Client: My target is a P-II family nitrogen regulatory protein from Treponema parvum, and the site is a mostly helical surface.

Target sequence: MPDTGDEKIKLRRLEIICSQSIAEDMLEGFKYKKIKCYTQFPSVMGSGYSVPKLGDSIWPQLNTMFIVYCTKDDAKKIRELITDLRKQYVGEGLACYVSKAKEW

Starting antibody Fv: VH: QVQLQQSGAELMKPGASVKISCKSTGYELTLYKIEWIKQRPGHGLEWIGEIDPDDGETNYNEKFKGKATFTADTSSNTAYMQLSSLTFEDSAVYYCARNSFGFGGSQIEYWGQGTSVTVSS VL: DIVMTQSPSSLSASLGGRVTITCKASQDIGKYLGWYQHRPGKGPRLLIHYASRLQPGIPSRFSGGGSGRDYSFNISNLEPEDIATYYCLQSYSPPTFGGGTKLEIK

Predicted complex (target, then binder):
């Protein structure tokens, strides 16, 4: 049996892109789930299937982006948060991509 | 299919202690806090407090500090509330509940069926 | 603690009718208010959150509104299944509930 002290921590990198209208609830959710380590890009431009969000006079809205490096368990908490928020923000953009990560 | 199933009714004597269980199904207990609520006729519903089953952190309403103690067993997906030194004022229906997140933050959404505690001599 | 004053304490209404229940908070709670249905023998059921937002799967005959300190809840086209006690709950601070409204249908 491997020694638990020798097991590598399996990290996840979450990339969350959402409208600025969702961002306040996302931050409250992080606080509730005790997700303390994240990076926020509060004003980012983006284009997708919905109306562009370019922060100009034609397309004045912007997205926000969060990057989270976390454990698998914290990633599960964030997945549940995103699932809950999607139920209430039907038709709004809320994207989340997850990948494996290793800390150097 | 989030469900919270509580233990059955209790008939207790003053001064005793009682432990109410709250088994969660349809999700992993460690992912959400568990709220505890008291319902006494004529006094409405009162929030007792909450526990985070992931790390055992608790927050108690000041009114219930020393009365209620929360624990959680993640292996059985079950949260517990113990009420100590029971008095007639502790006769009530007690609920466990779980939050969901939405617009404006978290809401207490999923409730157990309630556990009736009757304290009589 | 934020005190929630709910009225009336009881109601009697006819099938197909309409009822209104109100909650007044002791301070501004920023629409952080939910409405719950509590039927005997069951746990409470969340109907409305953030004062006016209907939960998924809840019929549109339930509605809510208000802001600041003053909030209202309405049921239209009353059905026998609506016999219950209804509560408001503020979540701006440590949660506090209104006193409840017992609805009977004659």
């Amino acid at each position: 049996m491997p020694d638990t002290g020798d097991e590598k921590i399996k990290l996840r990198r979450l990339e969350i892109i959402c409208s600025q209208s969702i961002a306040e609830d996302m931050l409250e959710g992080f606080k509730y789930k005790k997700i303390k380590c994240y990076t926020q890009f509060p004003s980012v431009m983006g284009s997708g299937y919905s109306v562009p969000k370019l922060g100009d006079s034609i397309w004045p809205q912007l997205n926000t982006m969060f990057i989270v490096y976390c454990t698998k368990d914290d990633a599960k908490k964030i997945r549940e948060l995103i699932t809950d928020l999607r139920k209430q923000y039907v038709g709004e953009g809320l994207a989340c991509y997850v990948s494996k990560a290793k800390e150097w | 299919q989030v469900q919270l199933q509580q233990s059955g009714a209790e008939l207790m004597k003053p001064g005793a202690s009682v432990k109410i269980s709250c088994k969660s199904t349809g999700y992993e207990l460690t992912l959400y806090k568990i709220e505890w609520i008291k319902q006494r006729p004529g006094h409405g519903l009162e929030w007792i407090g909450e526990i985070d089953p992931d790390d055992g952190e608790t927050n108690y309403n000041e009114k219930f500090k020393g009365k209620a103690t929360f624990t959680a067993d993640t292996s059985s997906n079950t949260a517990y509330m113990q009420l100590s030194s029971l008095t007639f004022e502790d006769s009530a229906v007690y609920y466990c509940a779980r939050n969901s997140f939405g617009f404006g933050g978290s809401q207490i959404e999923y409730w157990g069926q309630g556990t009736s505690v009757t304290v009589s001599s | 603690d934020i005190v929630m004053t709910q009225s009336p304490s009881s109601l009697s209404a006819s099938l197909g009718g309409r009822v209104t229940i109100t909650c007044k908070a002791s301070q501004d709670i920023g629409k952080y208010l939910g409405w719950y249905q509590h039927r005997p023998g069951k746990g409470p059921r969340l109907l409305i959150h953030y004062a006016s937002r209907l939960q998924p799967g809840i019929p549109s005959r339930f509605s809510g509104g208000g802001s600041g300190r003053d909030y209202s809840f309405n049921i239209s086209n009353l059905e026998p299944e609506d016999i219950a006690t209804y509560y408001c709950l503020q979540s701006y601070s440590p949660p506090t509930f209104g006193g409840g409204t017992k609805l009977e249908i004659k």

Consultant: The structures and binding effects I describe are all computed, never measured. Numbering runs sequentially along each chain; H: and L: mark heavy and light chains, and unprefixed residues are the target's. The baseline is the best design so far.

Client: What about H:E28Y + H:T30I + H:G102L? H:E28 forms a salt bridge with K76, H:T30 grazes K77, and H:G102 skims D25, L85 and Q88.

Consultant: The calculation disfavors this variant and finds no reliable pose. Losing the salt bridge or crowding CDR-H3 could be responsible.

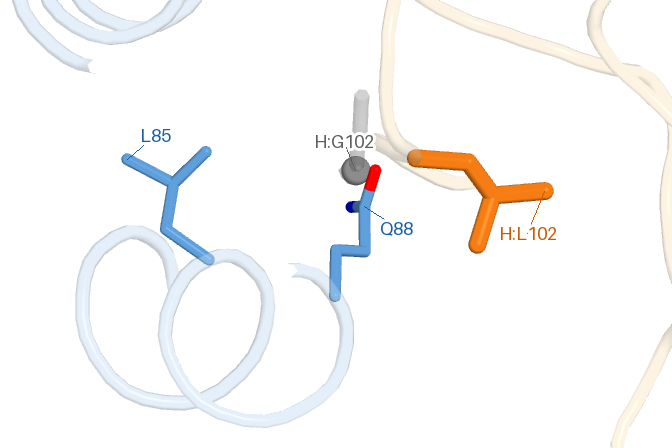
H:G102L beside L85 and Q88, with the old side chain gray, the new orange and target residues blue. Dashes in these pictures mark polar contacts in a single prediction; only those that persist from model to model count as bonds in the text.

Client: And H:F101L + H:G105E? H:F101 lies against G29, Y32, K33, L81 and D84; H:G105 just reaches D25.

Consultant: That pair is disfavored, with placement uncertain. Leucine may fill less space, or glutamate may repel D25.

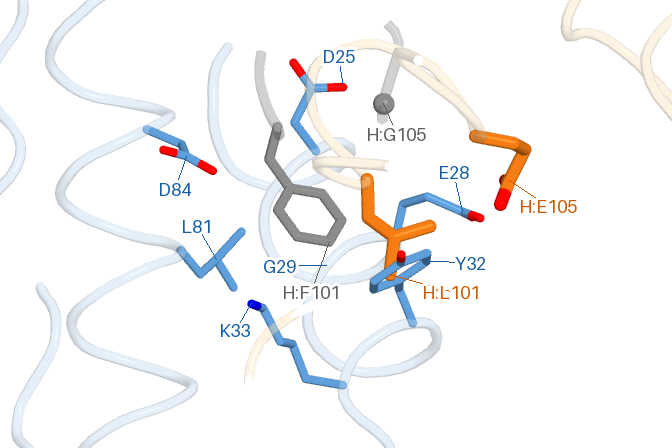
H:F101L + H:G105E overlaid on the earlier pose, near D25, Y32 and L81.

Client: Take H:G102H alone, at the glycine skimming D25, L85 and Q88.

Consultant: It is disfavored, and no dependable pose emerges. Perhaps this position needs glycine's smallness or flexibility.

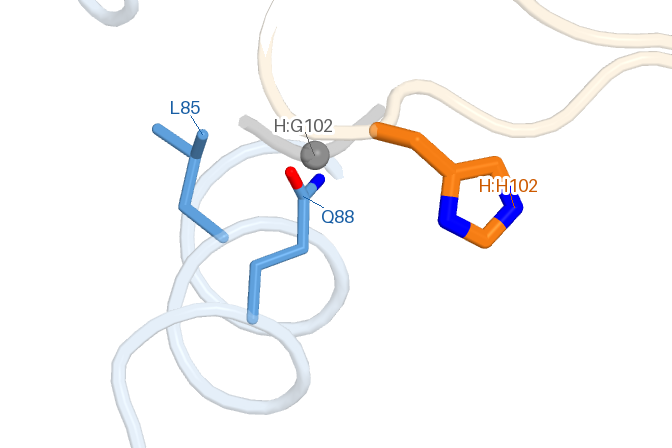
H:G102H beside L85 and Q88.

Client: What does H:K33R do? The lysine rests on Y32.

Consultant: The calculation is indifferent, so the baseline stays. Arginine keeps that contact and hydrogen-bonds to Y32's backbone, but repulsion from nearby K34 may cancel the gain.

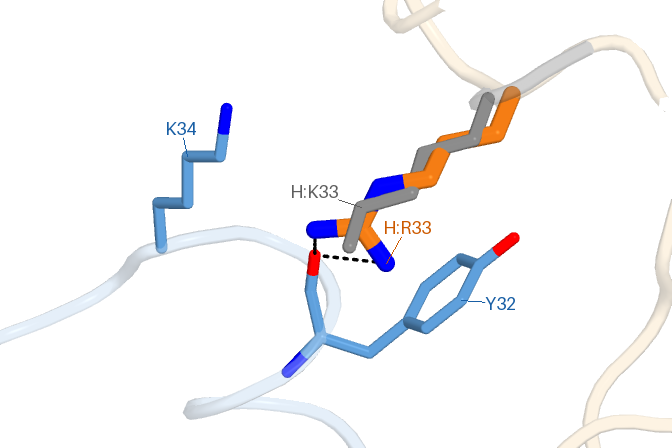
H:K33R with Y32 and K34.

Client: Consider H:D54S + H:G104K. H:D54 pairs with K77, and H:G104's backbone hydrogen-bonds to D25.

Consultant: Favored by the calculation, this becomes the baseline. H:S54 hydrogen-bonds to K77, while H:K104 lies along D25 and forms a salt bridge with E28. Positive charge plausibly suits that acidic patch, though neither substitution is isolated.

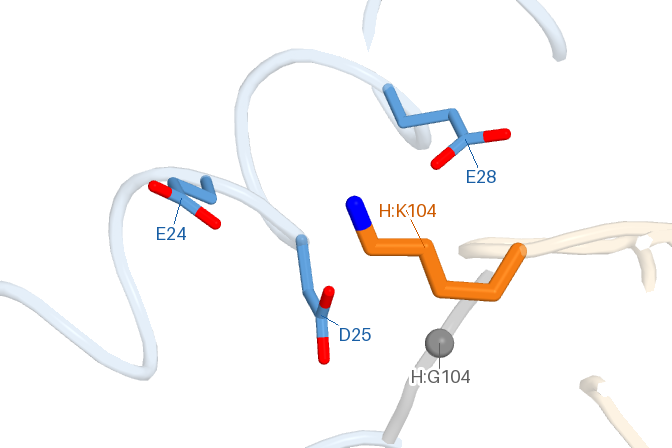
H:G104K among E24, D25 and E28.

Client: How about H:K104R + H:Q107L? The lysine engages D25 and E28; the glutamine brushes Q88.

Consultant: The calculation disfavors them. Arginine pairs with E24 and D25 instead, leucine finds no lasting contact, and H:F103 leaves D84 and L85. The rearrangement may cost more than it gains.

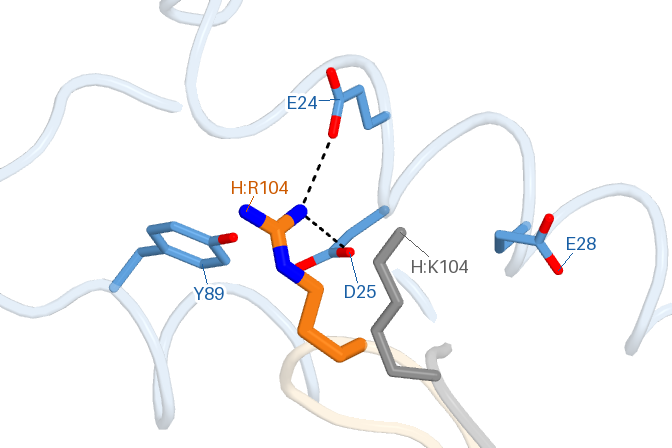
H:K104R with E24, D25, E28 and Y89.

Client: And H:Y32N + H:G105P? H:Y32 hydrogen-bonds to E80 and D84; H:G105 lightly touches E28 and Y32.

Consultant: This variant is disfavored, its pose unresolved. Asparagine may fall short of those acids, or proline may distort the loop.

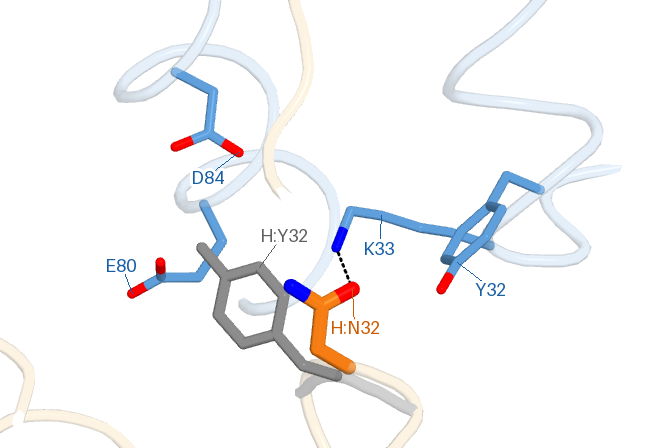
H:Y32N near E80 and D84.

Client: What of H:S100G + H:F101Q + L:P56T? H:S100 grazes D84, H:F101 contacts Y32, K33 and L81, and L:P56 grazes K87.

Consultant: Together they are disfavored. Glutamine hydrogen-bonds to K33 and D84, while the other new residues make no stable contact. Polar bonds may not replace an aromatic ring here.

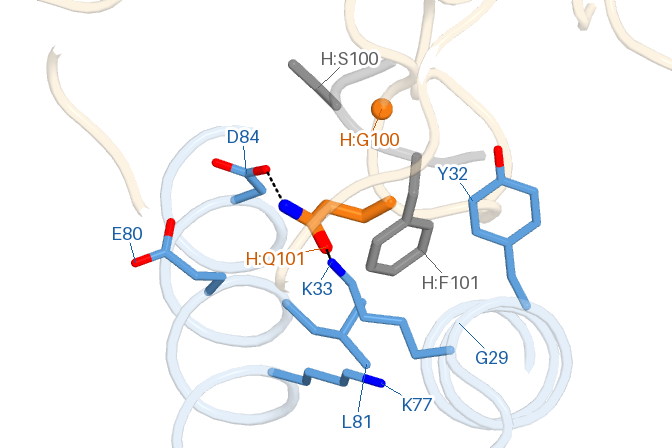
H:F101Q + H:S100G near Y32, K33, L81 and D84.

Client: Suppose we combine H:K33R + H:F101Y. The lysine now only brushes Y32; the phenylalanine sits against Y32, K33 and L81.

Consultant: The calculation favors this, giving a new baseline with a shifted pose. H:R33 bonds to Y32's backbone, H:Y101 covers E28, G29 and Y32, and L:R53 reaches Q88's backbone. Arginine alone was neutral earlier, so tyrosine may matter more, or they may cooperate.

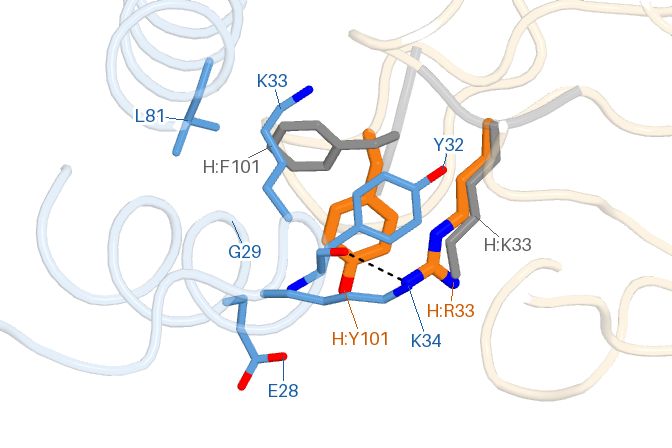
H:F101Y + H:K33R around E28, G29, Y32 and K34.

Client: What about H:F103Y + H:S106V? H:F103 leans on Q88 and Y89; H:S106 has no persistent contact.

Consultant: Neither favored nor disfavored, so the baseline holds. H:Y103 moves to D25, E28, L81 and L85, H:Y101 loses E28, G29 and Y32, and valine stays unengaged. It looks like an even trade.

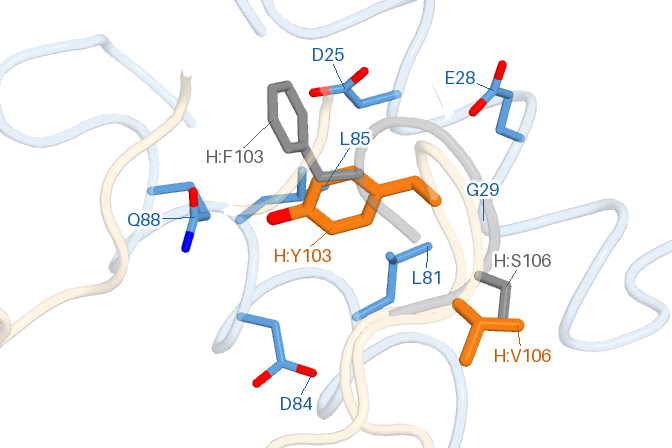
H:F103Y + H:S106V near D25, L81 and L85, with the old binder overlaid on the new pose.

Client: And H:T30S + H:F103Y? The threonine skims K77, and the phenylalanine contacts Q88 and Y89.

Consultant: The calculation disfavors this pairing. Both replacements keep those contacts, leaving the result unexplained.

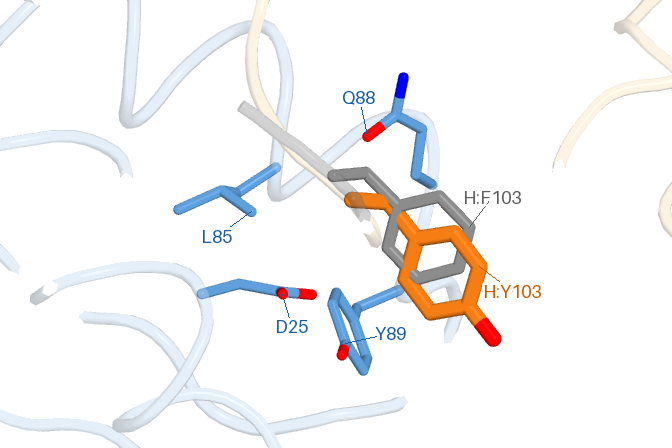
H:F103Y beside Q88 and Y89.

Client: Take H:S54W + H:F103T, changing the serine bonded to K77 and that same ring on Q88 and Y89.

Consultant: Strongly disfavored, and without a trustworthy pose. Tryptophan could crowd K77, while threonine gives up aromatic surface.

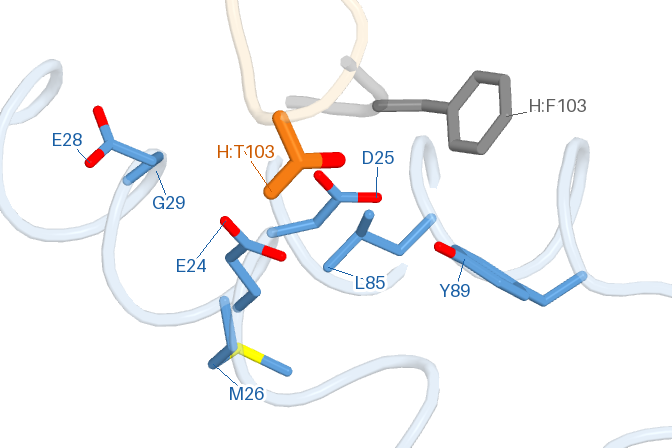
H:F103T overlaid on the earlier pose, near D25, L85 and Y89.

Client: How does H:N99G + H:F103Y + H:S106V fare? H:N99 grazes Y32, H:F103 meets Q88 and Y89, and H:S106 is unengaged.

Consultant: It is favored and becomes the baseline. H:Y103 keeps Q88 and Y89, H:V106 settles against Y32, and H:Y101 gains L81 and a hydrogen bond to D25. Without H:N99G this combination was neutral, so glycine, still just grazing Y32, probably gives the loop room to seat.

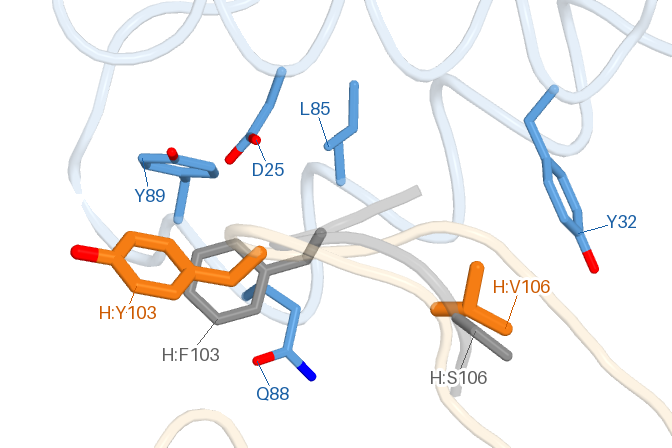
H:F103Y + H:S106V with Y32, Q88 and Y89.

Client: What about H:R33F + H:Y101D + H:G102N? H:R33 holds Y32; H:Y101 spans D25, E28, G29, Y32 and L81; H:G102 skims D25, L85 and Q88.

Consultant: The calculation heavily disfavors it and cannot place it confidently. Aspartate facing acids is one suspect, alongside losing the glycine and arginine's hydrogen bond.

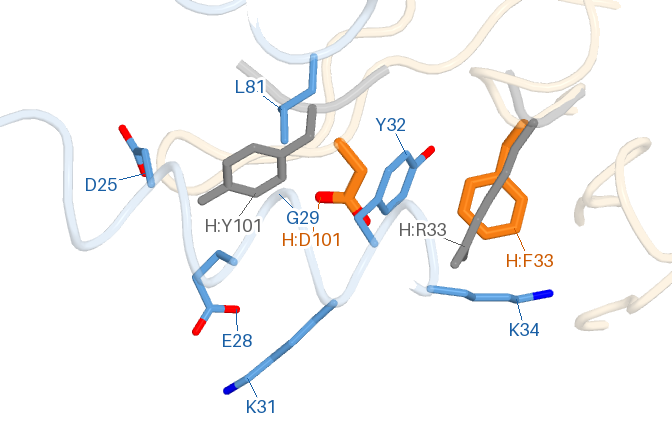
H:Y101D + H:R33F overlaid on the earlier pose, near D25, E28 and Y32.

Client: And H:D52E + H:Y103S? H:D52 pairs with K34; H:Y103 rests on Q88 and Y89.

Consultant: This is disfavored by a wide margin. Glutamate switches to K77, serine hydrogen-bonds to Q88 but leaves Y89, and H:Y101 loses D25. Either the redirected salt bridge or the missing ring could explain it.

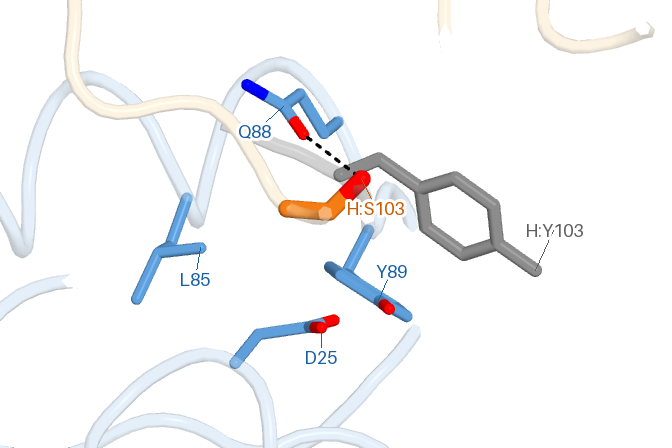
H:Y103S with D25, Q88 and Y89.

Client: What does H:Q107I do? The glutamine scarcely reaches Q88.

Consultant: The calculation favors it, making it the baseline. Isoleucine nestles against Q88, and H:E109 gains a salt bridge with K87. Leucine made no such contact in an earlier combination, so shape or context probably matters beyond hydrophobicity.

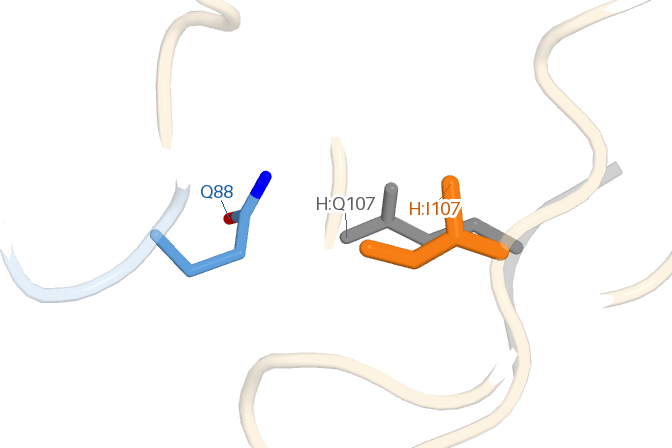
H:Q107I beside Q88.

Client: Which design is best overall?

Consultant: That one, carrying H:K33R + H:D54S + H:N99G + H:F101Y + H:F103Y + H:G104K + H:S106V + H:Q107I. It is strongly favored over the start, with a confidently predicted interface.

Its sequence: VH: QVQLQQSGAELMKPGASVKISCKSTGYELTLYRIEWIKQRPGHGLEWIGEIDPSDGETNYNEKFKGKATFTADTSSNTAYMQLSSLTFEDSAVYYCARGSYGYKGVIIEYWGQGTSVTVSS VL: DIVMTQSPSSLSASLGGRVTITCKASQDIGKYLGWYQHRPGKGPRLLIHYASRLQPGIPSRFSGGGSGRDYSFNISNLEPEDIATYYCLQSYSPPTFGGGTKLEIK

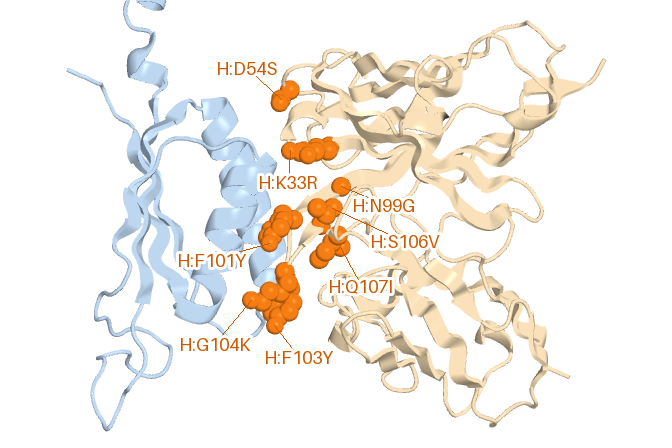
The final complex, target pale blue and binder pale orange, with changed side chains as orange spheres.

Client: So what does this target want?

Consultant: The predictions favor aromatic rings at H:101, between Y32, L81 and the acidic helix, and at H:103, against Q88 and Y89. They favor lysine at H:104 facing E24 and D25, branched hydrophobics at H:106 and H:107 against Y32 and Q88, and glycine at H:99 and H:102. Around these, the best design keeps H:R33 on Y32, H:Y32 on E80 and D84, H:S54 on K77, and acids facing lysines: H:E28 for K76, H:D52, H:D55 and H:E57 for K34, and H:E109 for K87.

Avoid enlarging H:G102, replacing the H:101 or H:103 ring with a nonaromatic side chain, or adding acids near D25 and E28. Most of those warnings come from combined substitutions, so individual blame is uncertain.